Side-chain changes in a minibinder against an Actinomycetota methyltransferase domain protein

The target is a methyltransferase small domain-containing protein from Actinomycetota, and the sequence used here may represent a single domain of it. Its binding site combines helix, strand and loop, with nonpolar side chains lying beside charged ones.

Target sequence: MQRLYCLIMVSNAHYFEQDPSSDQVEGSVQLSLPDFSTTLRTSNNVFSWKRVDPGTKFLLLNAPIPDSQPKNILDLGCGYGPITAYLEHRFSTTKVWGIDVNNRAIELAKTNMQQENTVICKPDEVPDDVNFDLIYSNPPVRIGKHNLKKLLTTWLNRLNPLGSAHLVINKNLGADSIQKWLETEAWMTHRLKSVSGYRILEVKHRV

The starting design is a helical minibinder of 69 residues: SEDILREVLTPEQYDGFMSVIIEMLSYPDIEPNYEVFRAMLKAEGVKATPEELAMMEREFLRILENERQ

This is the structural model for those sequences.
């Protein structure tokens, strides 16, 4: 099933008129928000390469914007960089970090960034003494709930005391379970908004 | 309850439908109605048969009703 789906996608690659001898199919997507629009380069090796993921769009349209200028912001699982692109635009003097484990995603995200103070890197390349005022994530729930909890534990512990994280998680992929688990781990959570199956969770240190 | 659109639509059609829904419900100056919904589907590039469109419209109305709660 999955191999047949991939073969169907490859058989349609001739439509793009790019290097046809390559396994790689290049693309682009438009990120359109009320106050920001950009075109992002993508490719068939990265998540949501044909359209900005609806969950990502939901997060960007609805997550609160802090009044004060953050020092460090993290895009956890940045992909080709749609969240990072928005963050560097909105917070042009802030150091914005986009991290991912997918090498192709990192390459694309680097080409998509406009600001010199934006860093796209692997997780282990973030210095140990860097902590974040703001974390945005559309996390990779496909890695399974156990691995997602480990990922969140690692990076939420990098929040500064007054920092916050904004996570978009689909209801069908365990948003309620993740929220409950976060609260048993002594995080303060708040459901900021829900549309259909999409949920935005705000996560903070407990006061 | 079961999301019938996921069973009937391609992943591409479904993601486009959800992108439109999210925009309509997130912009404060958009009045969500059928005419705006259809215009935004077309702008998003969603291709659908008349039957698929009718199903999307039914789900659109269900989503609006749930958001009022």
């Amino acid at each position: 099933m999955q191999r047949l789906y991939c073969l169907i996608m490859v058989s349609n690659a001739h439509y793009f008129e790019q290097d046809p001898s390559s396994d790689q199919v290049e693309g682009s997507v438009q990120l359109s928000l009320p106050d920001f629009s950009t075109t992002l380069r993508t490719s068939n090796n990265v998540f949501s390469w044909k359209r900005v993921d609806p969950g990502t769009k939901f997060l960007l349209l609805n997550a609160p914007i802090p009044d004060s200028q953050p020092k460090n912001i993290l895009d956890l699982g940045c992909g080709y960089g749609p969240i990072t692109a928005y963050l560097e635009h909105r917070f042009s003097t802030t150091k914005v970090w986009g991290i991912d484990v997918n090498n192709r995603a990192i390459e694309l995200a680097k080409t998509n960034m406009q600001q010199e103070n934006t860093v796209i890197c692997k997780p282990d390349e973030v210095p140990d003494d860097v902590n974040f005022d703001l974390i945005y994530s559309n996390p990779p729930v496909r890695i399974g709930k156990h691995n997602l909890k480990k990922l969140l534990t690692t990076w939420l512990n990098r929040l500064n005391p007054l920092g916050s994280a904004h996570l978009v998680i689909n209801k069908n992929l365990g948003a309620d379970s993740i929220q409950k688990w976060l609260e048993t781990e002594a995080w303060m959570t708040h459901r900021l908004k829900s549309v259909s199956g999409y949920r935005i969770l705000e996560v903070k240190h407990r006061v | 309850s079961e999301d019938i659109l996921r069973e009937v639509l391609t992943p591409e059609q479904y993601d486009g439908f959800m992108s439109v829904i999210i925009e309509m419900l997130s912009y404060p100056d958009i009045e969500p109605n059928y005419e705006v919904f259809r215009a935004m589907l077309k702008a998003e590039g969603v291709k659908a048969t008349p039957e698929e469109l009718a199903m999307m419209e039914r789900e659109f109305l269900r989503i609006l009703e749930n958001e009022r709660q």

On the target, the site includes helical Pro54, Lys57, Phe58, Leu61 and Asn62, strand residues Val195 and Tyr198, and loop residues Pro34, Arg51, Asp53 and Ser196. The binder meets them mainly through its second helix. Each variant is made from, and compared with, the best design so far, called the parent sequence. Every structure and every effect on binding described here comes from computation, not experiment.

The first variant is Ile22Tyr/Glu44Gln/Glu67Trp. In the binder's second helix, Ile22 rests against target Pro54, Lys57, Phe58 and Tyr198. Glu44, in the third, forms a salt bridge with target Arg51, and Glu67, in the fourth, grazes target Ser194 and Val195. Predicted binding deteriorates sharply, and the changes are discarded. No reliable binding arrangement emerges. Tyrosine may be too bulky for the space isoleucine fills, but its effect cannot be separated from the others.

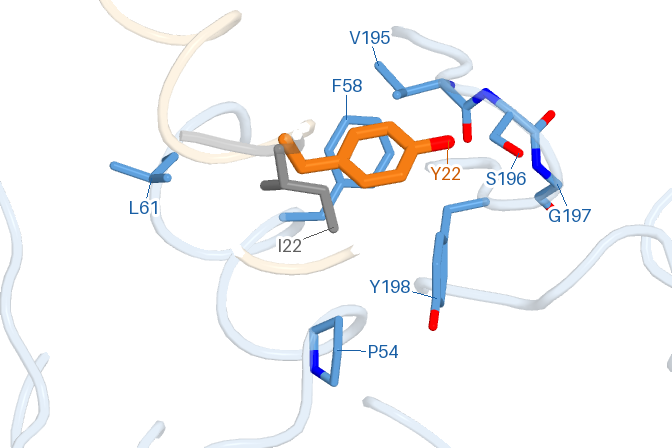
Ile22Tyr laid onto the parent pose near target Pro54, Phe58 and Tyr198, with the old side chain gray, the new one orange and target residues blue. Here and below, any dashes link polar atoms that lie close in one sampled model; the text follows the consensus of the predictions, so the two can differ.

Arg6Asp/Ile22Arg/Ile63Leu alters the same isoleucine along with two peripheral residues: Arg6, in the first helix, brushes target Asn170 and Asn172, and Ile63, in the fourth, brushes target Ser196. With these changes applied, binding is expected to be greatly reduced, so the parent sequence stays. The binder cannot be placed with confidence. One plausible cause is the cost of burying a charge at position 22, against nonpolar residues and beside the target's positive Lys57.

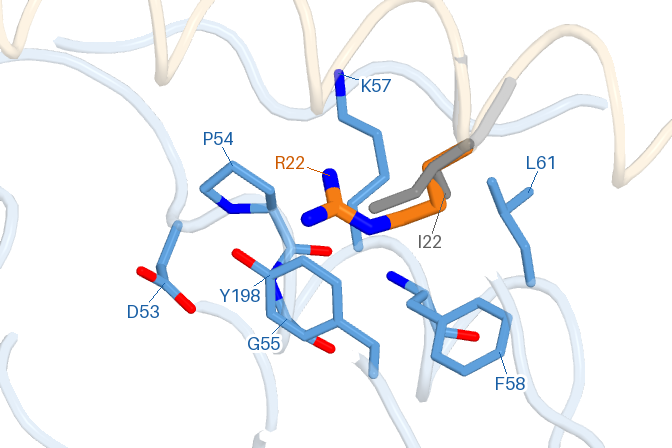
Ile22Arg laid onto the parent pose, with target Pro54, Lys57, Phe58 and Tyr198.

Glu44Asp shortens the binder side chain that lies against target Arg51 and pairs with its charge. The predicted consequence for complex formation is a loss, and glutamate is retained. Asp44 hardly reaches the arginine and the salt bridge disappears, suggesting that the charge here needs the extra methylene group to meet its partner.

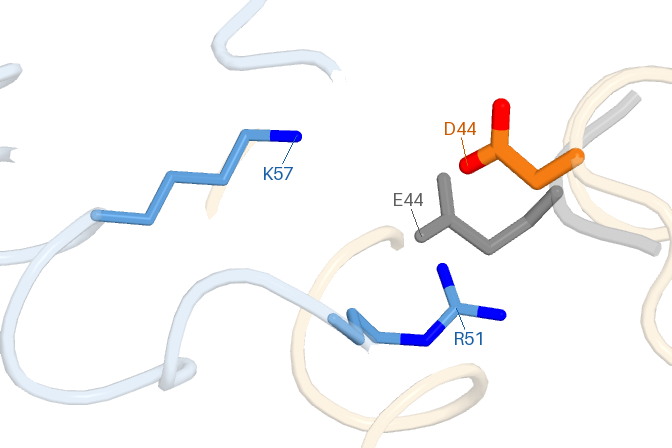
Glu44Asp beside target Arg51 and Lys57.

Glu12Arg reverses the charge of a second-helix residue that also forms a salt bridge with target Arg51. Modelled binding deteriorates severely, and the change is dropped. No dependable pose is found, probably because an attraction has become a repulsion between two arginines.

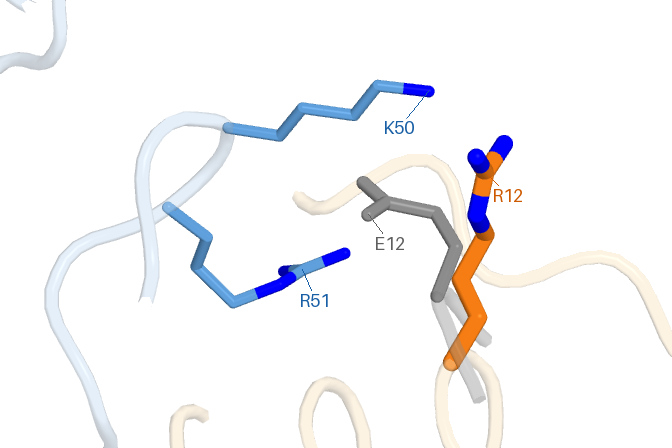
Glu12Arg with target Lys50 and Arg51.

Arg6Lys exchanges one basic residue for another where the binder lightly touches target Asn170 and Asn172. With lysine in place, binding is predicted to be maintained, and the parent sequence is unchanged. Lys6 just reaches Asn172, consistent with an edge position at which either side chain contributes little.

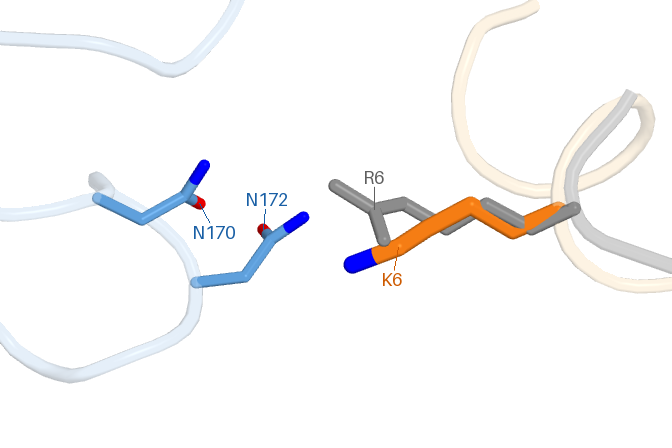
Arg6Lys near target Asn170 and Asn172.

In Asp15Met/Leu25Asn/Glu67Met, the replaced second-helix residues Asp15 and Leu25 lie against target Pro54 and Val195, respectively, while Glu67 skims target Ser194 and Val195. The computed result is a large loss of binding, and nothing is carried forward. The complex has no trustworthy pose. Setting polar asparagine against a valine may sacrifice useful hydrophobic contact, although either methionine could also be responsible.

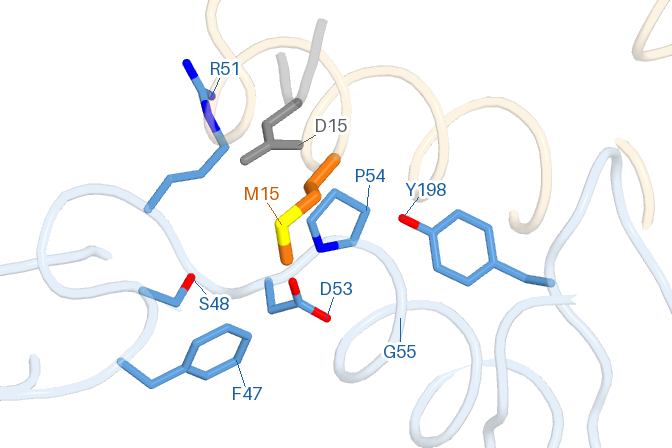
Asp15Met laid onto the parent pose, with target Arg51, Asp53, Pro54 and Tyr198.

Tyr27Asn removes an aromatic ring that sits in the loop after the binder's second helix and leans on target Pro34 and Leu61. Predicted binding remains comparable, and the parent sequence stands. Asn27 makes no lasting contact with the target, so the ring's packing appears to be dispensable.

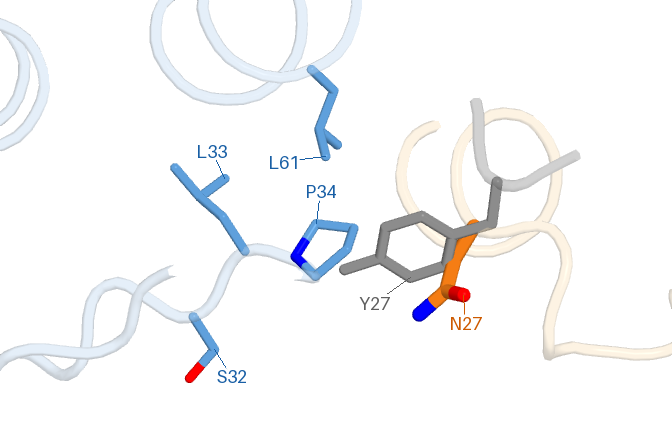
Tyr27Asn with target Ser32, Leu33, Pro34 and Leu61.

Arg6Glu/Ile22Leu/Ser26Ala changes the arginine near target Asn170 and Asn172, the isoleucine on the patch around target Phe58, and a second-helix serine that touches target Leu61 and hydrogen-bonds to Asn62. With all three applied, modelled binding is reduced, and the variant is set aside. The binder shifts, and its Tyr27 leaves target Leu61. Glu6 gains a salt bridge to target Lys171, Leu22 keeps target Pro54 and Phe58 but trades Lys57 and Tyr198 for Val195, and Ala26 keeps Leu61 without the hydrogen bond. The new ion pair apparently fails to offset the altered packing and missing hydroxyl.

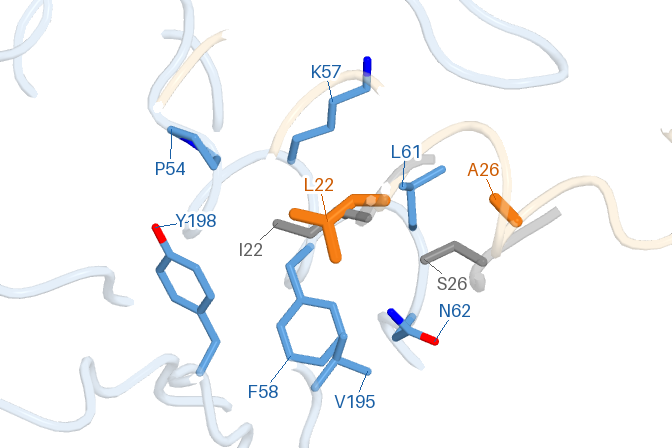
Ile22Leu and Ser26Ala among target Pro54, Phe58, Leu61, Asn62 and Val195.

Ile21Lys/Tyr27Arg/Glu44Pro replaces a second-helix isoleucine that grazes target Val195, the tyrosine on target Pro34 and Leu61, and a glutamate paired with target Arg51. The predicted effect on complex formation is a heavy loss, and the changes are rejected. No pose can be assigned reliably. Proline is a reasonable suspect, since it removes the charge and can disrupt the third helix, but it is not tested alone.

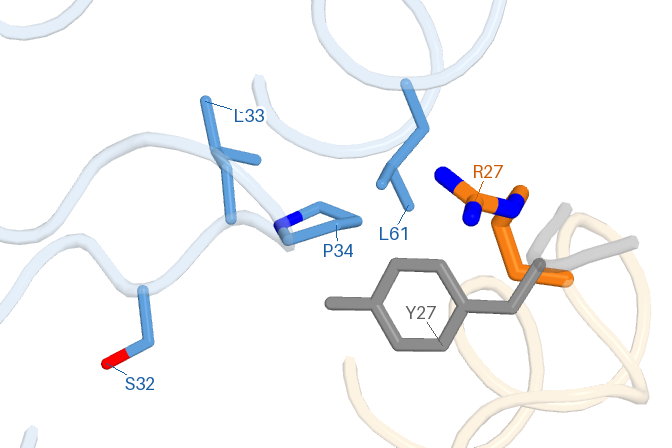
Tyr27Arg near target Pro34 and Leu61.

Glu12Asp shortens the second-helix acid that pairs with target Arg51. Predicted binding improves, and this variant becomes the parent sequence. Asp12 keeps the salt bridge, so the contacts alone do not explain the gain. A shorter side chain may give up less freedom on pairing, provided it still reaches, as it does here but not at position 44.

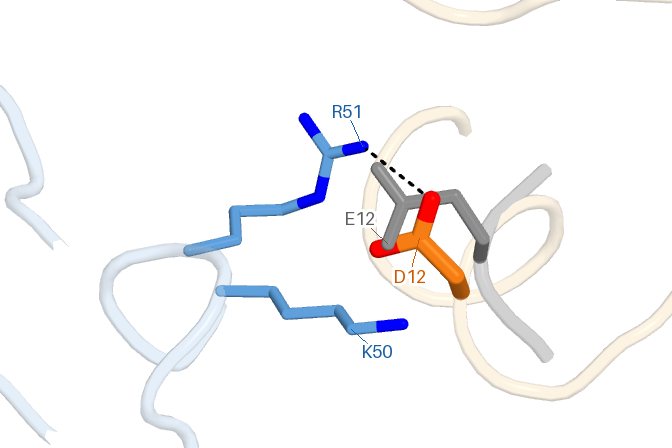
Glu12Asp with target Lys50 and Arg51.

Arg6Thr/Tyr27Phe/Glu44Trp is made on this new parent. Binder Arg6 still brushes target Asn170 and Asn172, and Tyr27 rests on target Pro34 and Leu61. Glu44 now forms salt bridges with target Arg51 and Lys57, with packing and a backbone hydrogen bond to the arginine. With these changes, binding is expected to be much weaker, and none is kept. The binder's placement becomes uncertain. Because positions 6 and 27 tolerate other substitutions, losing Glu44 is the likeliest cause.

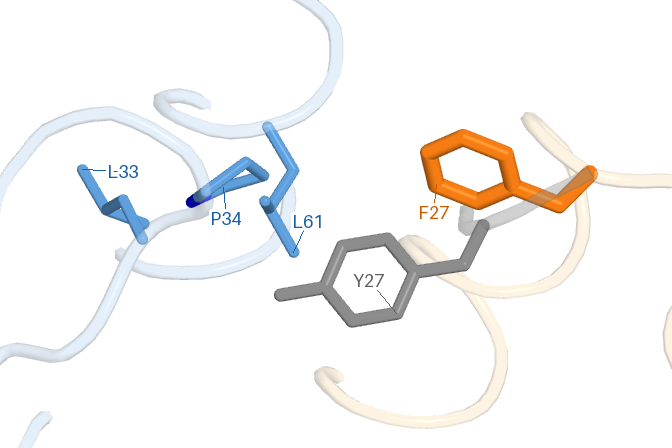
Tyr27Phe laid onto the parent pose, with target Leu33, Pro34 and Leu61.

Arg6Lys/Tyr27Val/Phe60His again replaces the arginine near target Asn172 and the tyrosine on target Pro34 and Leu61, together with a fourth-helix phenylalanine that has no stable target contact. The computed consequence is a gain in binding, and all three enter the parent sequence. Lys6 grazes Asn172, Val27 touches only Pro34, and His60 stays off the target, while binder Glu44 loses its packing against Arg51. These contacts offer no clear explanation. Arg6Lys was neutral alone, which points tentatively to the other changes or their combination.

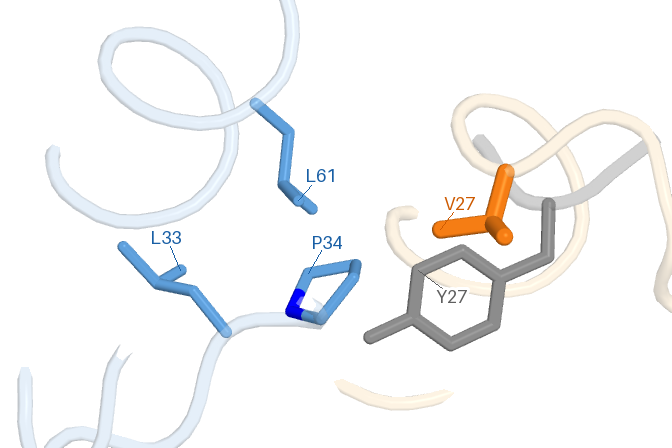
Tyr27Val with target Leu33, Pro34 and Leu61.

Ser19Val/Leu25Ile/Tyr34Leu alters a second-helix serine hydrogen-bonded to target Lys57, the leucine on target Val195, and a third-helix tyrosine without persistent target contact. Modelled binding improves, and the three changes are carried forward. Val19 exchanges the hydrogen bond for packing against target Pro54, Ile25 stays on Val195, and Leu34 remains off the interface. Binder Met18 and Ile22 pick up contact with target Ser196 and Lys57, respectively, although Glu44 loses its salt bridge to that lysine. The second helix may be seated more snugly, but no single change can take the credit.

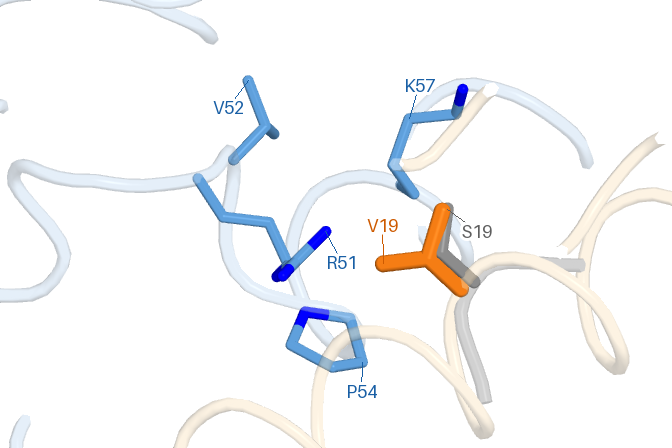
Ser19Val with target Arg51, Val52, Pro54 and Lys57.

Pro32Leu changes a residue in the loop between the binder's second and third helices that makes no sustained contact with the target. The predicted outcome is a large loss of binding, so proline stays. No convincing complex is obtained, and direct contacts cannot account for this. Proline restricts the backbone and may hold the loop in a shape that aligns the two helices.

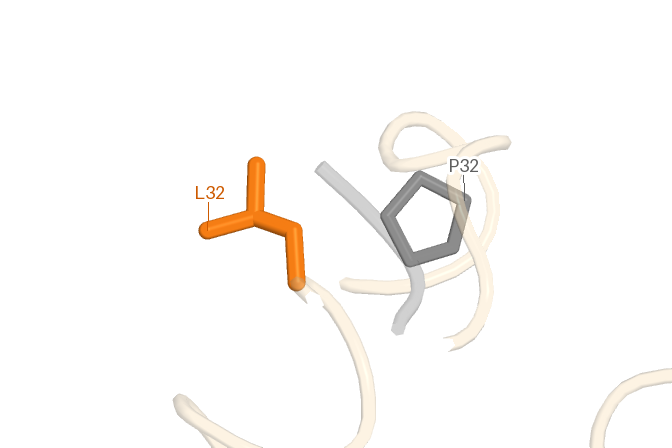
Pro32Leu laid onto the parent pose, with no target residue close enough to be drawn.

Val19Ser/Val36Thr/Glu52Gln restores serine where valine meets target Pro54, and alters third- and fourth-helix residues that do not engage the target. Predicted binding remains comparable, and the parent sequence is kept. Ser19 recovers its hydrogen bond to target Lys57, while binder Thr36 and Gln52 make no stable contact. Position 19 thus seems to accept either a small polar or a small nonpolar side chain.

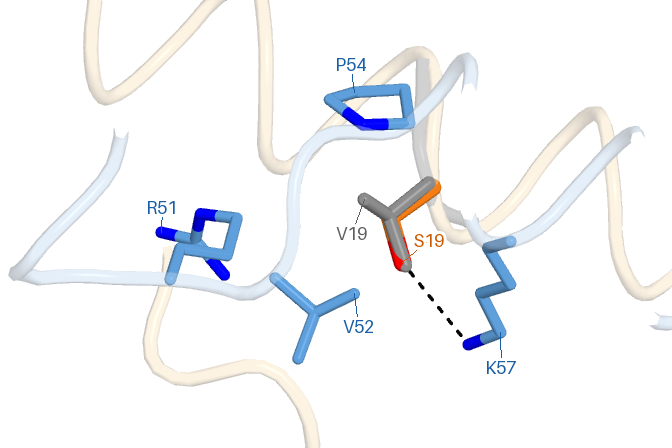
Val19Ser with target Arg51, Val52, Pro54 and Lys57.

Ile4Arg/Val19Ser/Lys47Glu combines the same replacement beside target Pro54 with changes to binder Ile4, in the first helix, and Lys47, in a loop, neither in steady contact with the target. With these applied, computed binding is greatly reduced, and the variant is not adopted. Ser19 again bonds to target Lys57, and Arg4 and Glu47 stay off the interface. Binder Glu44 regains its salt bridge to Lys57, Glu59 hydrogen-bonds to target Ser196, Ile63 meets target Val195, and Asp15 no longer lies close to the like charge of target Asp53. These seemingly favorable contacts do not explain the loss. Since serine was tolerated in the preceding variant, Ile4Arg or Lys47Glu is more probably responsible, perhaps by disturbing the binder's own fold.

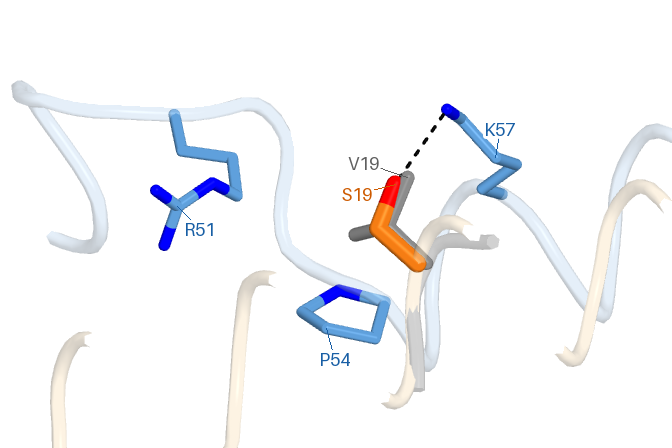
Val19Ser near target Arg51, Pro54 and Lys57, with the parent binder laid onto the variant's pose.

The best design overall carries Arg6Lys/Glu12Asp/Ser19Val/Leu25Ile/Tyr27Val/Tyr34Leu/Phe60His. It is predicted to bind far better than the starting design, and its interface is modelled with confidence.

Final sequence: SEDILKEVLTPDQYDGFMVVIIEMISVPDIEPNLEVFRAMLKAEGVKATPEELAMMEREHLRILENERQ

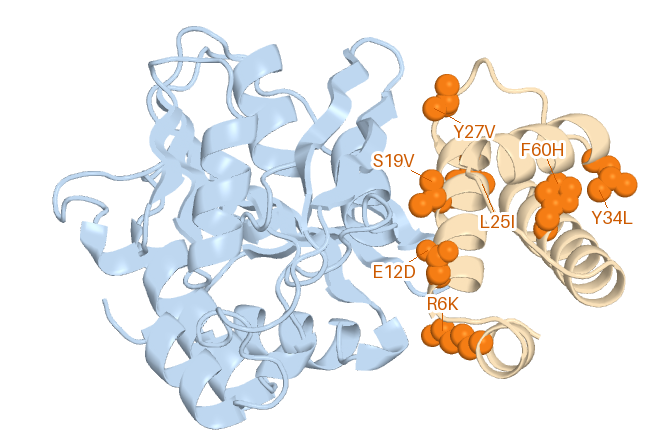
The whole final complex, with the target pale blue, the binder pale orange and side chains that differ from the start as orange spheres.

For this target, the predictions favor a binder that meets Arg51 with two acids of suitable reach, aspartate at position 12 and glutamate at position 44. They also favor a nonpolar face on the second helix, with Met18 against target Pro54, Ser196 and Tyr198, Ile22 against Pro54, Lys57 and Phe58, and an aliphatic residue at position 25 against Val195. Polar contacts accompany this face in the best design, where binder Glu23 pairs with target Lys57 and Ser26 hydrogen-bonds to target Asn62, though neither is tested alone. There is more latitude at position 19, which takes valine or serine, and at position 27, which needs no aromatic ring. The predictions argue directly against arginine at position 12, a shorter acid at 44 and leucine in place of Pro32. Less certainly, because the evidence comes from combined changes, they discourage bulky or charged residues at 22, polar ones at 25, uncharged ones at 44, and charge changes at 4 and 47, even though those two positions lie off the interface.